# Nanobody substitutions against the protease Prp

The target is the bacterial ribosomal processing cysteine protease Prp.

Target sequence: MIKVHLIKKDDQYISLEVVGHANYAEHGQDLVCAAVSAIVIGGFNAFNDSDIKSIELKEGYAFVEVDLNKGQEVLKVLEIQLKTLEESYPKYIKIK

Starting nanobody, numbered sequentially along the chain: EVQLVESGGGLVQAGGSLRLSCVASGITISNNALAWYRQPPGNERDWVATIFNNKINYADSVKGRFTVSRDNAKNTLYLQMNSLEPEDTATYYCWDFNNEIWGQGTLVTVSS

Modelled complex:
Amino acid sequence: MIKVHLIKKDDQYISLEVVGHANYAEHGQDLVCAAVSAIVIGGFNAFNDSDIKSIELKEGYAFVEVDLNKGQEVLKVLEIQLKTLEESYPKYIKIK
Amino acid sequence: EVQLVESGGGLVQAGGSLRLSCVASGITISNNALAWYRQPPGNERDWVATIFNNKINYADSVKGRFTVSRDNAKNTLYLQMNSLEPEDTATYYCWDFNNEIWGQGTLVTVSS
Repeated sequence: MIKVHLIKKDDQYISLEVVGHANYAEHGQDLVCAAVSAIVIGGFNAFNDSDIKSIELKEGYAFVEVDLNKGQEVLKVLEIQLKTLEESYPKYIKIK
Repeated sequence: EVQLVESGGGLVQAGGSLRLSCVASGITISNNALAWYRQPPGNERDWVATIFNNKINYADSVKGRFTVSRDNAKNTLYLQMNSLEPEDTATYYCWDFNNEIWGQGTLVTVSS
């Protein structure tokens, strides 16, 4: 299961953490993993370098923290896309 | 088709240096998250470093000794390994986060 942890404070996005594997299918055929990877990498590419306070990417793990008032529209799109995926595959991805 | 091809592995003495290359095709490396992993003999793959959007993160065990860089014109990711130790002996892989594609690996052997 992929677990998504999105942190907000005072209506501001602070950080996004994505952990795990969907285990929907074998590697190379896992549509849920492929969709999450496309959303995360595409979204992380949309940040300006100056928006990012901290970023870490490795197999089965993605994390970004933004500076105050930075990167808000990117994180909003990421939230919407990940929630859309959760609605279709609730057994394989959870957003908290 | 996305492909990653590692090269530059070989035998090196402890304290030596080696530069690995990962040539990518089917992606543009400047916009992707790419990583180096290593698999010591008889062990699982360990994360070494990730480059994304000009930010680079290293595993603690390699900080200060290993340096990641890229050449966008050649679509190539590099791993410069300095002050090598026998514990750095492993098959080194590059990995594309977006496509979840591994290269075939290149063997690095560090002798004492």

All structures and binding outcomes here come from computer predictions, and none has been measured.

## The loops facing the target's helix and strand

Q: What happens with K to S at position 55 and W to Y at position 95?

A: The design is predicted to bind more weakly than the baseline, initially the starting nanobody. In CDR2, K55 lies against target I52 and I55, while W95 in CDR3 rests on target K58 and E59. Both replacements are smaller and may sacrifice packing, but no reliable pose emerges to show which matters.

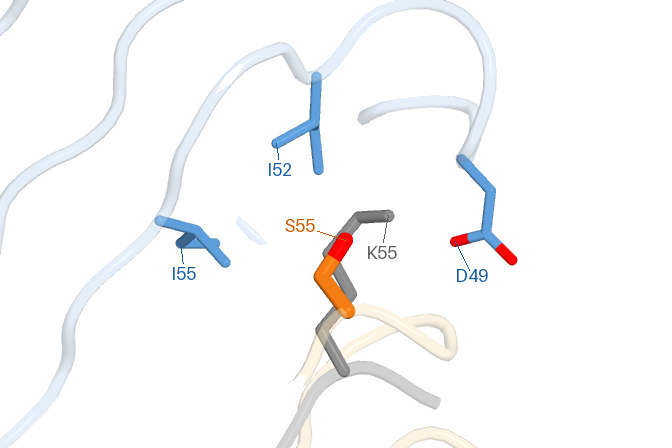
K to S at binder position 55 near target D49, I52 and I55, with the old side chain gray, the new one orange and target residues blue. Throughout, dashed lines are the polar contacts of just the one model drawn; the text goes by what most predictions agree on, which may be fewer bonds.

Q: How about N to S at position 32?

A: Predicted binding is about the same, so the baseline stays. Neither residue at this CDR1 position keeps contact with the target. Elsewhere, gains and losses may cancel: N53 and N57 pick up contacts, while W95 and F97 each drop one.

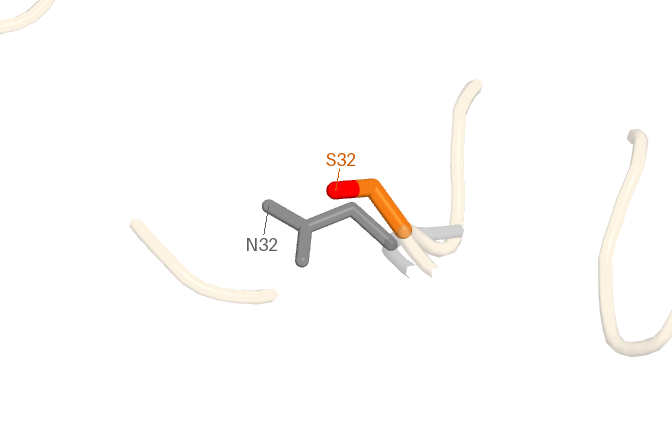
N to S at position 32, with the old binder laid onto the new pose and no target residue close enough to draw.

Q: What follows from N to G at position 31 and N to H at position 57?

A: This pair is predicted to bind more weakly. The backbone of N31 hydrogen-bonds to target N45, and N57 only grazes target I55 and E56. Glycine might loosen CDR1, or histidine might fit poorly beside the target's strand; the new complex is too uncertain to tell.

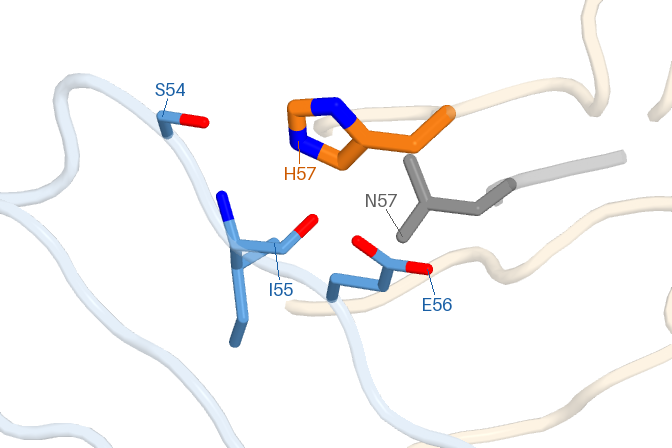
N to H at position 57, beside target S54, I55 and E56.

Q: Suppose we take T to S at position 50 and F to K at position 97?

A: The prediction is for weaker binding, with no dependable placement. T50 packs against target L57 and hydrogen-bonds to its backbone. F97 sits between helix and strand, touching target S37, I41, L57 and K58. Serine gives up a methyl group and lysine brings charge into a largely nonpolar site, so either could be costly.

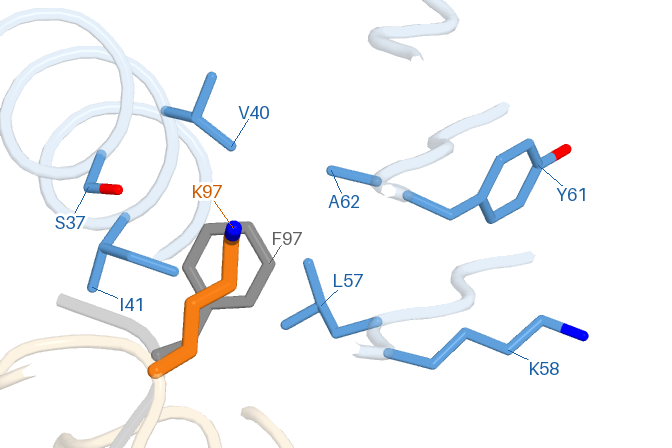
F to K at position 97, among target S37, V40, I41, L57 and K58.

Q: And F to Y at position 52, with F to K at position 97?

A: Again the design is predicted to bind more weakly, and its pose is unresolved. F52 covers target F44, N45, I55 and L57, a mostly hydrophobic patch that may not welcome a hydroxyl. Lysine at 97 is a shared suspect with the previous design, though it is not tested alone.

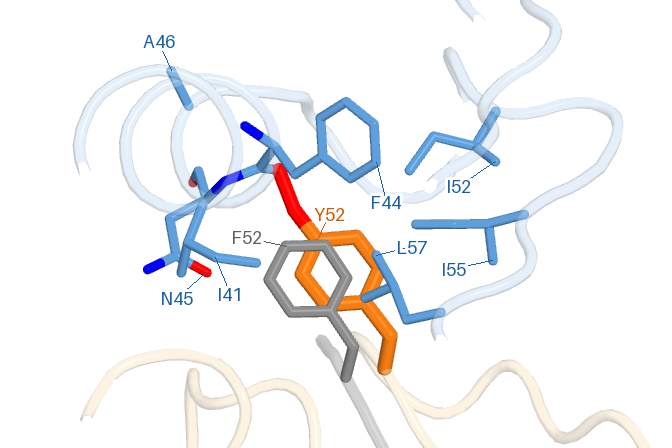
F to Y at position 52, facing target F44, N45, I55 and L57.

Q: What does N to Y at position 31 do?

A: It leaves predicted binding essentially unchanged and is not kept. The backbone hydrogen bond to target N45 survives, as it can without a particular side chain. The ring adds packing on that residue and K55 gains a salt bridge to target D49, yet these bring no clear benefit.

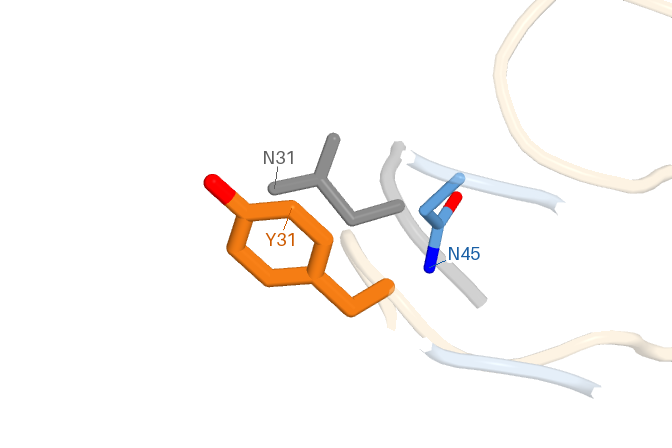
N to Y at position 31, next to target N45.

Q: What about A to V at position 33 and N to K at position 98?

A: The design is predicted to bind about as tightly as the baseline, which stands. Valine turns a glancing CDR1 contact with target L57 into packing. Lysine leans on target I41 as asparagine does, so the interface changes little.

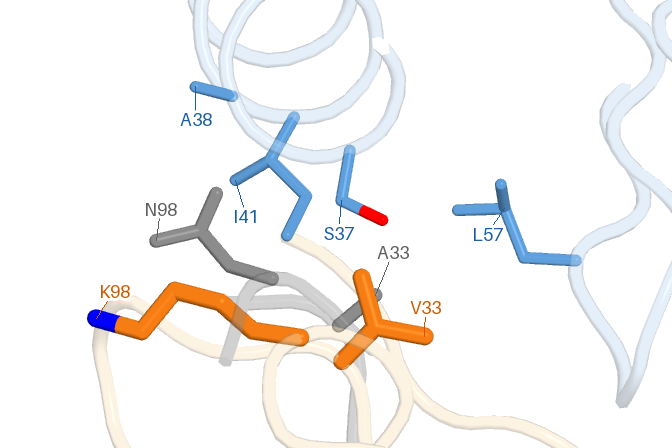
N to K at position 98 and A to V at position 33, with target S37, A38, I41 and L57.

## CDR2 and the target's hydrophobic patch

Q: What comes of T to P at position 50 and F to L at position 52?

A: Weaker binding is predicted, and the nanobody finds no convincing position. Proline has neither a hydroxyl nor a backbone NH, so it probably cannot keep threonine's hydrogen bond to target L57. Leucine remains suitably nonpolar for the patch around target F44, but its effect cannot be separated here.

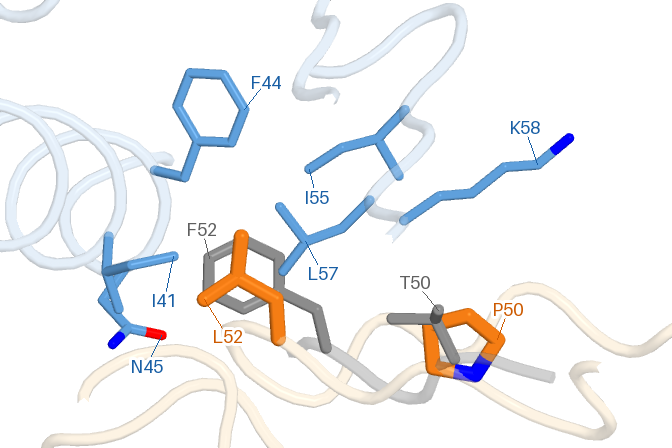
F to L at position 52 and T to P at position 50, facing target F44, N45, I55 and L57.

Q: How do N to H at position 53 and N to Y at position 57 fare?

A: Together they are predicted to bind more weakly. N53 hydrogen-bonds to target D49, while N57 skims the target's strand. Two rings could disturb that bond or the loop's fit, although no trustworthy pose confirms this.

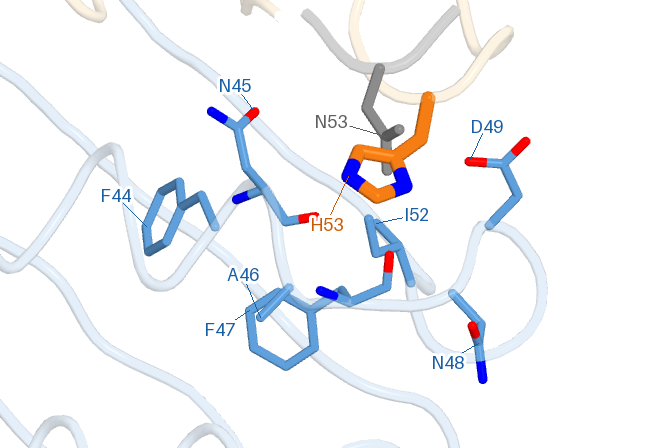
N to H at position 53, near target F44, N45 and D49.

Q: What if we make F to H at position 52 and E to F at position 100?

A: This design is also predicted to bind more weakly, with its placement in doubt. Histidine puts a polar ring on the hydrophobic patch, and phenylalanine cannot reproduce the hydrogen bond from E100 to target S37. Each plausibly mismatches its surroundings.

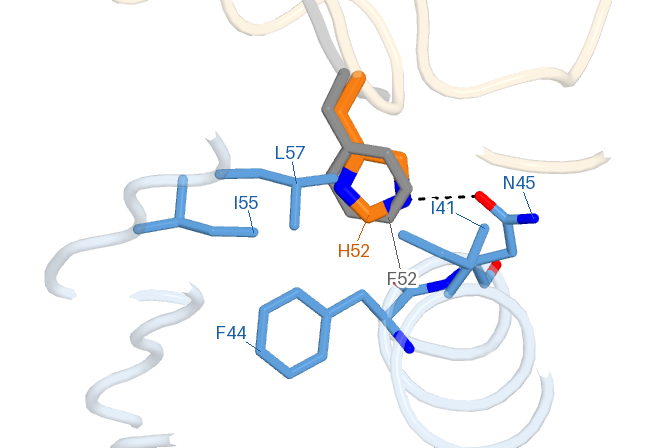
F to H at position 52, against target F44, N45, I55 and L57.

## CDR3 and the strand-facing side of CDR2

Q: What is the effect of F to Y at position 97?

A: The design is predicted to bind more tightly and becomes the baseline. Tyrosine keeps all of phenylalanine's partners and also reaches target V40, while A33 now packs on target L57. The slightly longer side chain appears to fill the space between helix and strand better, with no new hydrogen bond evident.

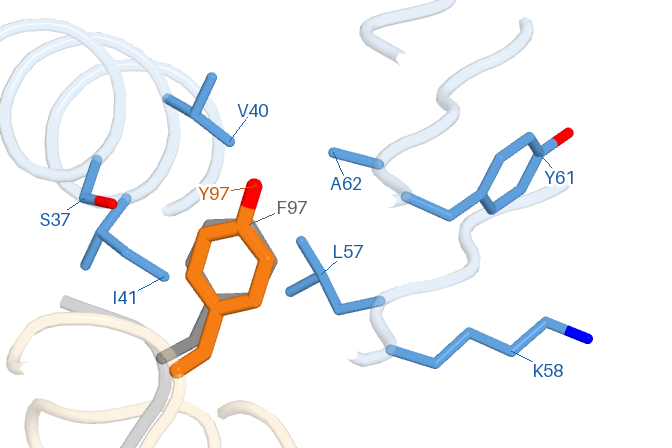
F to Y at position 97, among target S37, V40, I41, L57 and K58.

Q: With Y97 in place, what does W to Y at position 95 do?

A: It is predicted to bind much more weakly, and no credible pose remains. Tryptophan's broad double ring lies against target K58 and E59, whose side chains offer nonpolar stems beneath their charged tips. A single ring apparently cannot replace that surface.

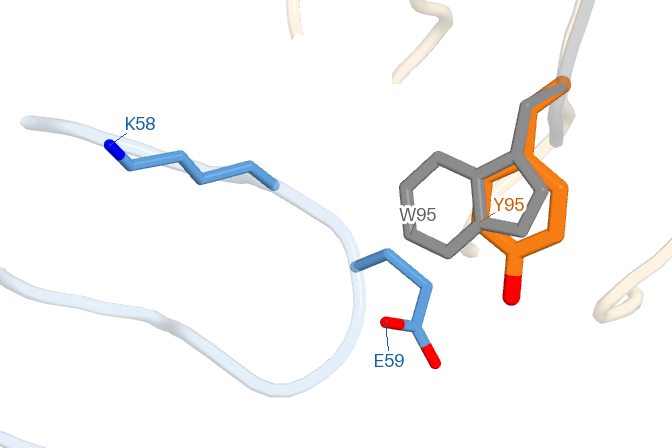
W to Y at position 95 beside target K58 and E59, with the variant laid onto the earlier design's pose.

Q: And N to F at position 57?

A: Here too, far weaker binding is predicted, without a settled pose. Asparagine hardly meets target I55 and E56, so lost contacts explain little. More likely, a bulky ring is hard to accommodate beside this strand.

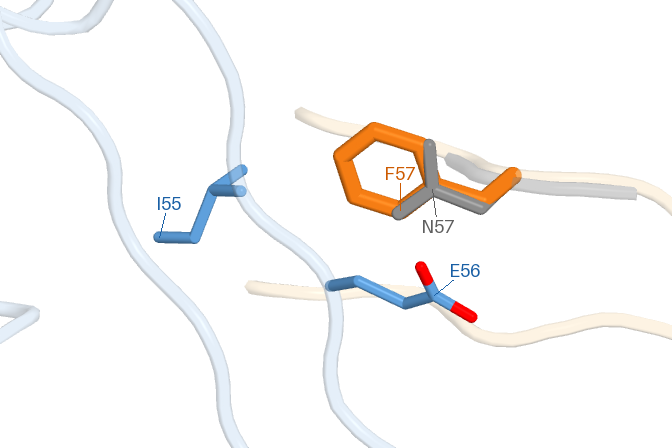
N to F at position 57 beside target I55 and E56, with the variant laid onto the earlier design's pose.

Q: What happens with I to K at position 56 and N to A at position 98?

A: The design is predicted to bind more tightly, and both substitutions join the baseline. Position 56 has no lasting target contact before or after, and alanine merely brushes target I41 where asparagine packs on it. N53 gains a hydrogen bond to target N45 and W102 meets target E59, while K55 leaves target I52. The benefit may be indirect, and neither substitution can be credited alone.

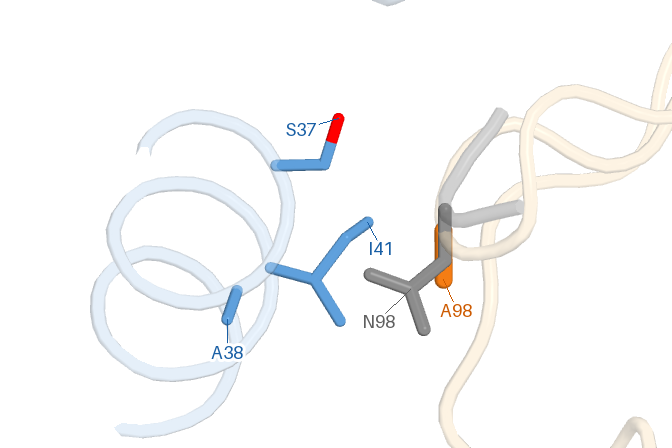
N to A at position 98, near target S37, A38 and I41.

Q: How does this baseline take N to K at position 54 and N to F at position 57?

A: The result is predicted to bind more weakly. Position 54 loses its faint touch with target D49, so lysine's charge finds no steady partner. F57 does pack on target I55 this time. The contacts do not explain the decline, but added packing evidently guarantees nothing.

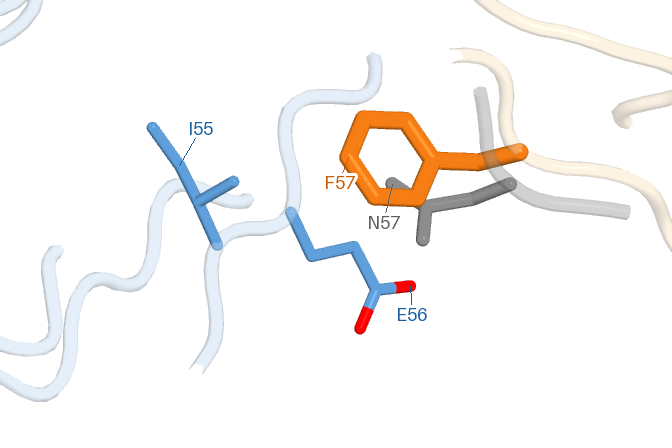
N to F at position 57, next to target I55 and E56.

Q: What about F to L at position 52 with N to G at position 57?

A: This design is predicted to bind more tightly, and both substitutions carry forward. Leucine holds target F44, N45 and L57 but gives up target I55, which glycine only grazes. Framework W47 now reaches target E56, and K55 packs on target F44 and hydrogen-bonds to the backbone of target F47. The recent N53 and W102 contacts disappear. Smaller side chains may let CDR2 settle differently, though their contributions are not separated.

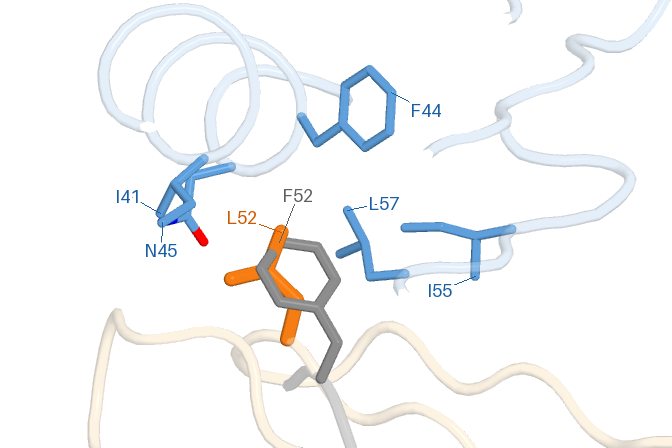
F to L at position 52, facing target F44, N45, I55 and L57.

## The packing positions 52, 95 and 97

Q: What follows from N to G at position 31 and W to L at position 95?

A: Predicted binding is much weaker. Glycine loses the backbone hydrogen bond to target N45, and leucine fails to hold target K58 and E59. Y97 also slips from target S37 and V40, and new hydrogen bonds from W47, N53 and N54 do not compensate. This fits the earlier evidence for tryptophan, although glycine may contribute.

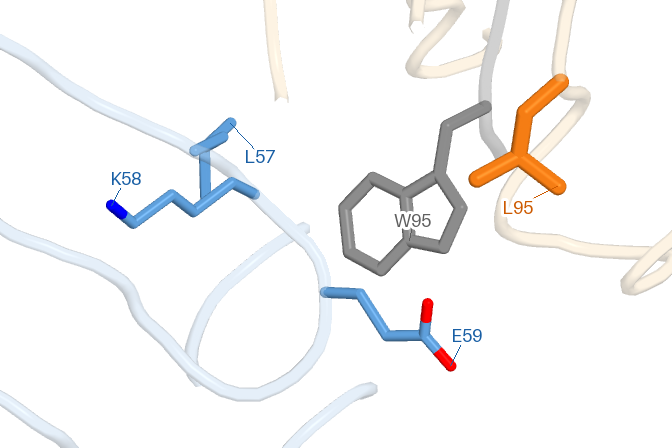
W to L at position 95, near target L57, K58 and E59.

Q: Suppose we make L to Y at position 52 and A to P at position 98?

A: The design is predicted to bind far more weakly, and its pose cannot be trusted. Tyrosine adds bulk and a hydroxyl where leucine meets target F44 and L57. Proline replaces an alanine that scarcely touches target I41, but it could distort CDR3 right beside Y97. Either may be responsible.

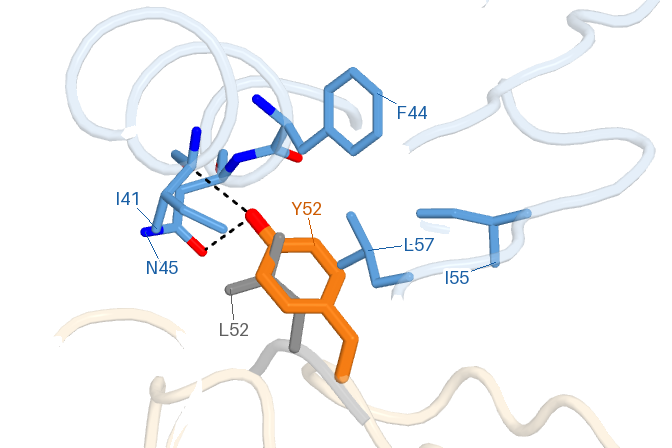
L to Y at position 52, against target F44, N45, I55 and L57.

Q: What do Y to H at position 97 and A to S at position 98 give?

A: They give a design predicted to bind more weakly. Of tyrosine's partners, histidine retains only target I41. Serine makes no stable contact, and A33 loses its packing on target L57. The smaller, more polar ring probably underfills the site, though serine's share is unknown.

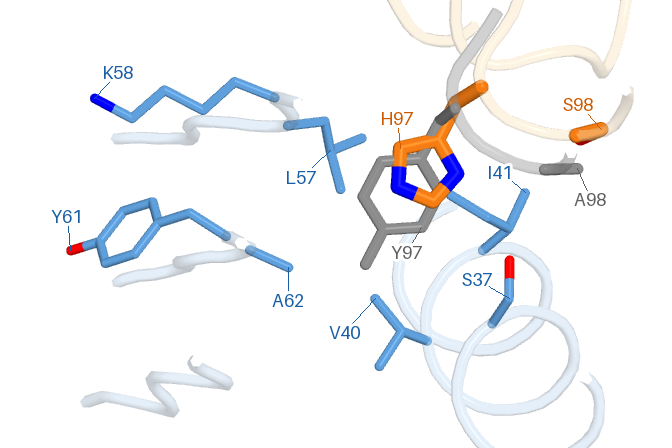
Y to H at position 97 and A to S at position 98, with target S37, V40, I41, L57 and K58.

## The whole interface

The best design carries F to L at position 52, I to K at position 56, N to G at position 57, F to Y at position 97 and N to A at position 98. It is predicted to bind much more tightly than the start, with moderate confidence in the modelled interface.

Final sequence: EVQLVESGGGLVQAGGSLRLSCVASGITISNNALAWYRQPPGNERDWVATILNNKKGYADSVKGRFTVSRDNAKNTLYLQMNSLEPEDTATYYCWDYANEIWGQGTLVTVSS

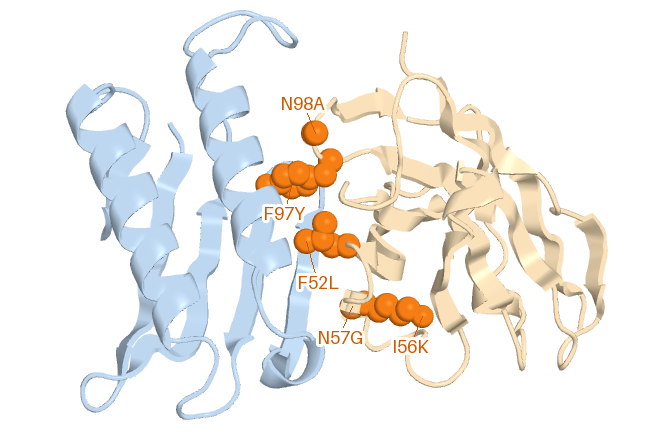
The whole final complex, with the target pale blue, the binder pale orange and side chains that differ from the start as orange spheres.

What does Prp want from a binder? The predictions most clearly favor two large aromatics in CDR3: tyrosine at 97, reaching target V40, I41 and L57, and tryptophan at 95, against target K58 and E59. In CDR2 they favor a nonpolar residue at 52 over target F44 and L57, with leucine at 52 and glycine at 57 doing best as a pair.

Polar contacts surround this core in the final model. T50 and framework Y37 hydrogen-bond to the backbones of target L57 and E59, respectively, and the backbone of N31 bonds to target N45. K55 forms a salt bridge with target D49, while E100 hydrogen-bonds to target H27 but sits near the like charge of target E59.

The predictions argue against shrinking W95 or putting a bulky ring at 57. More tentatively, since these come only in pairs, they disfavor lysine or histidine at 97, polar rings at 52, glycine at 31, and proline at 50 or 98.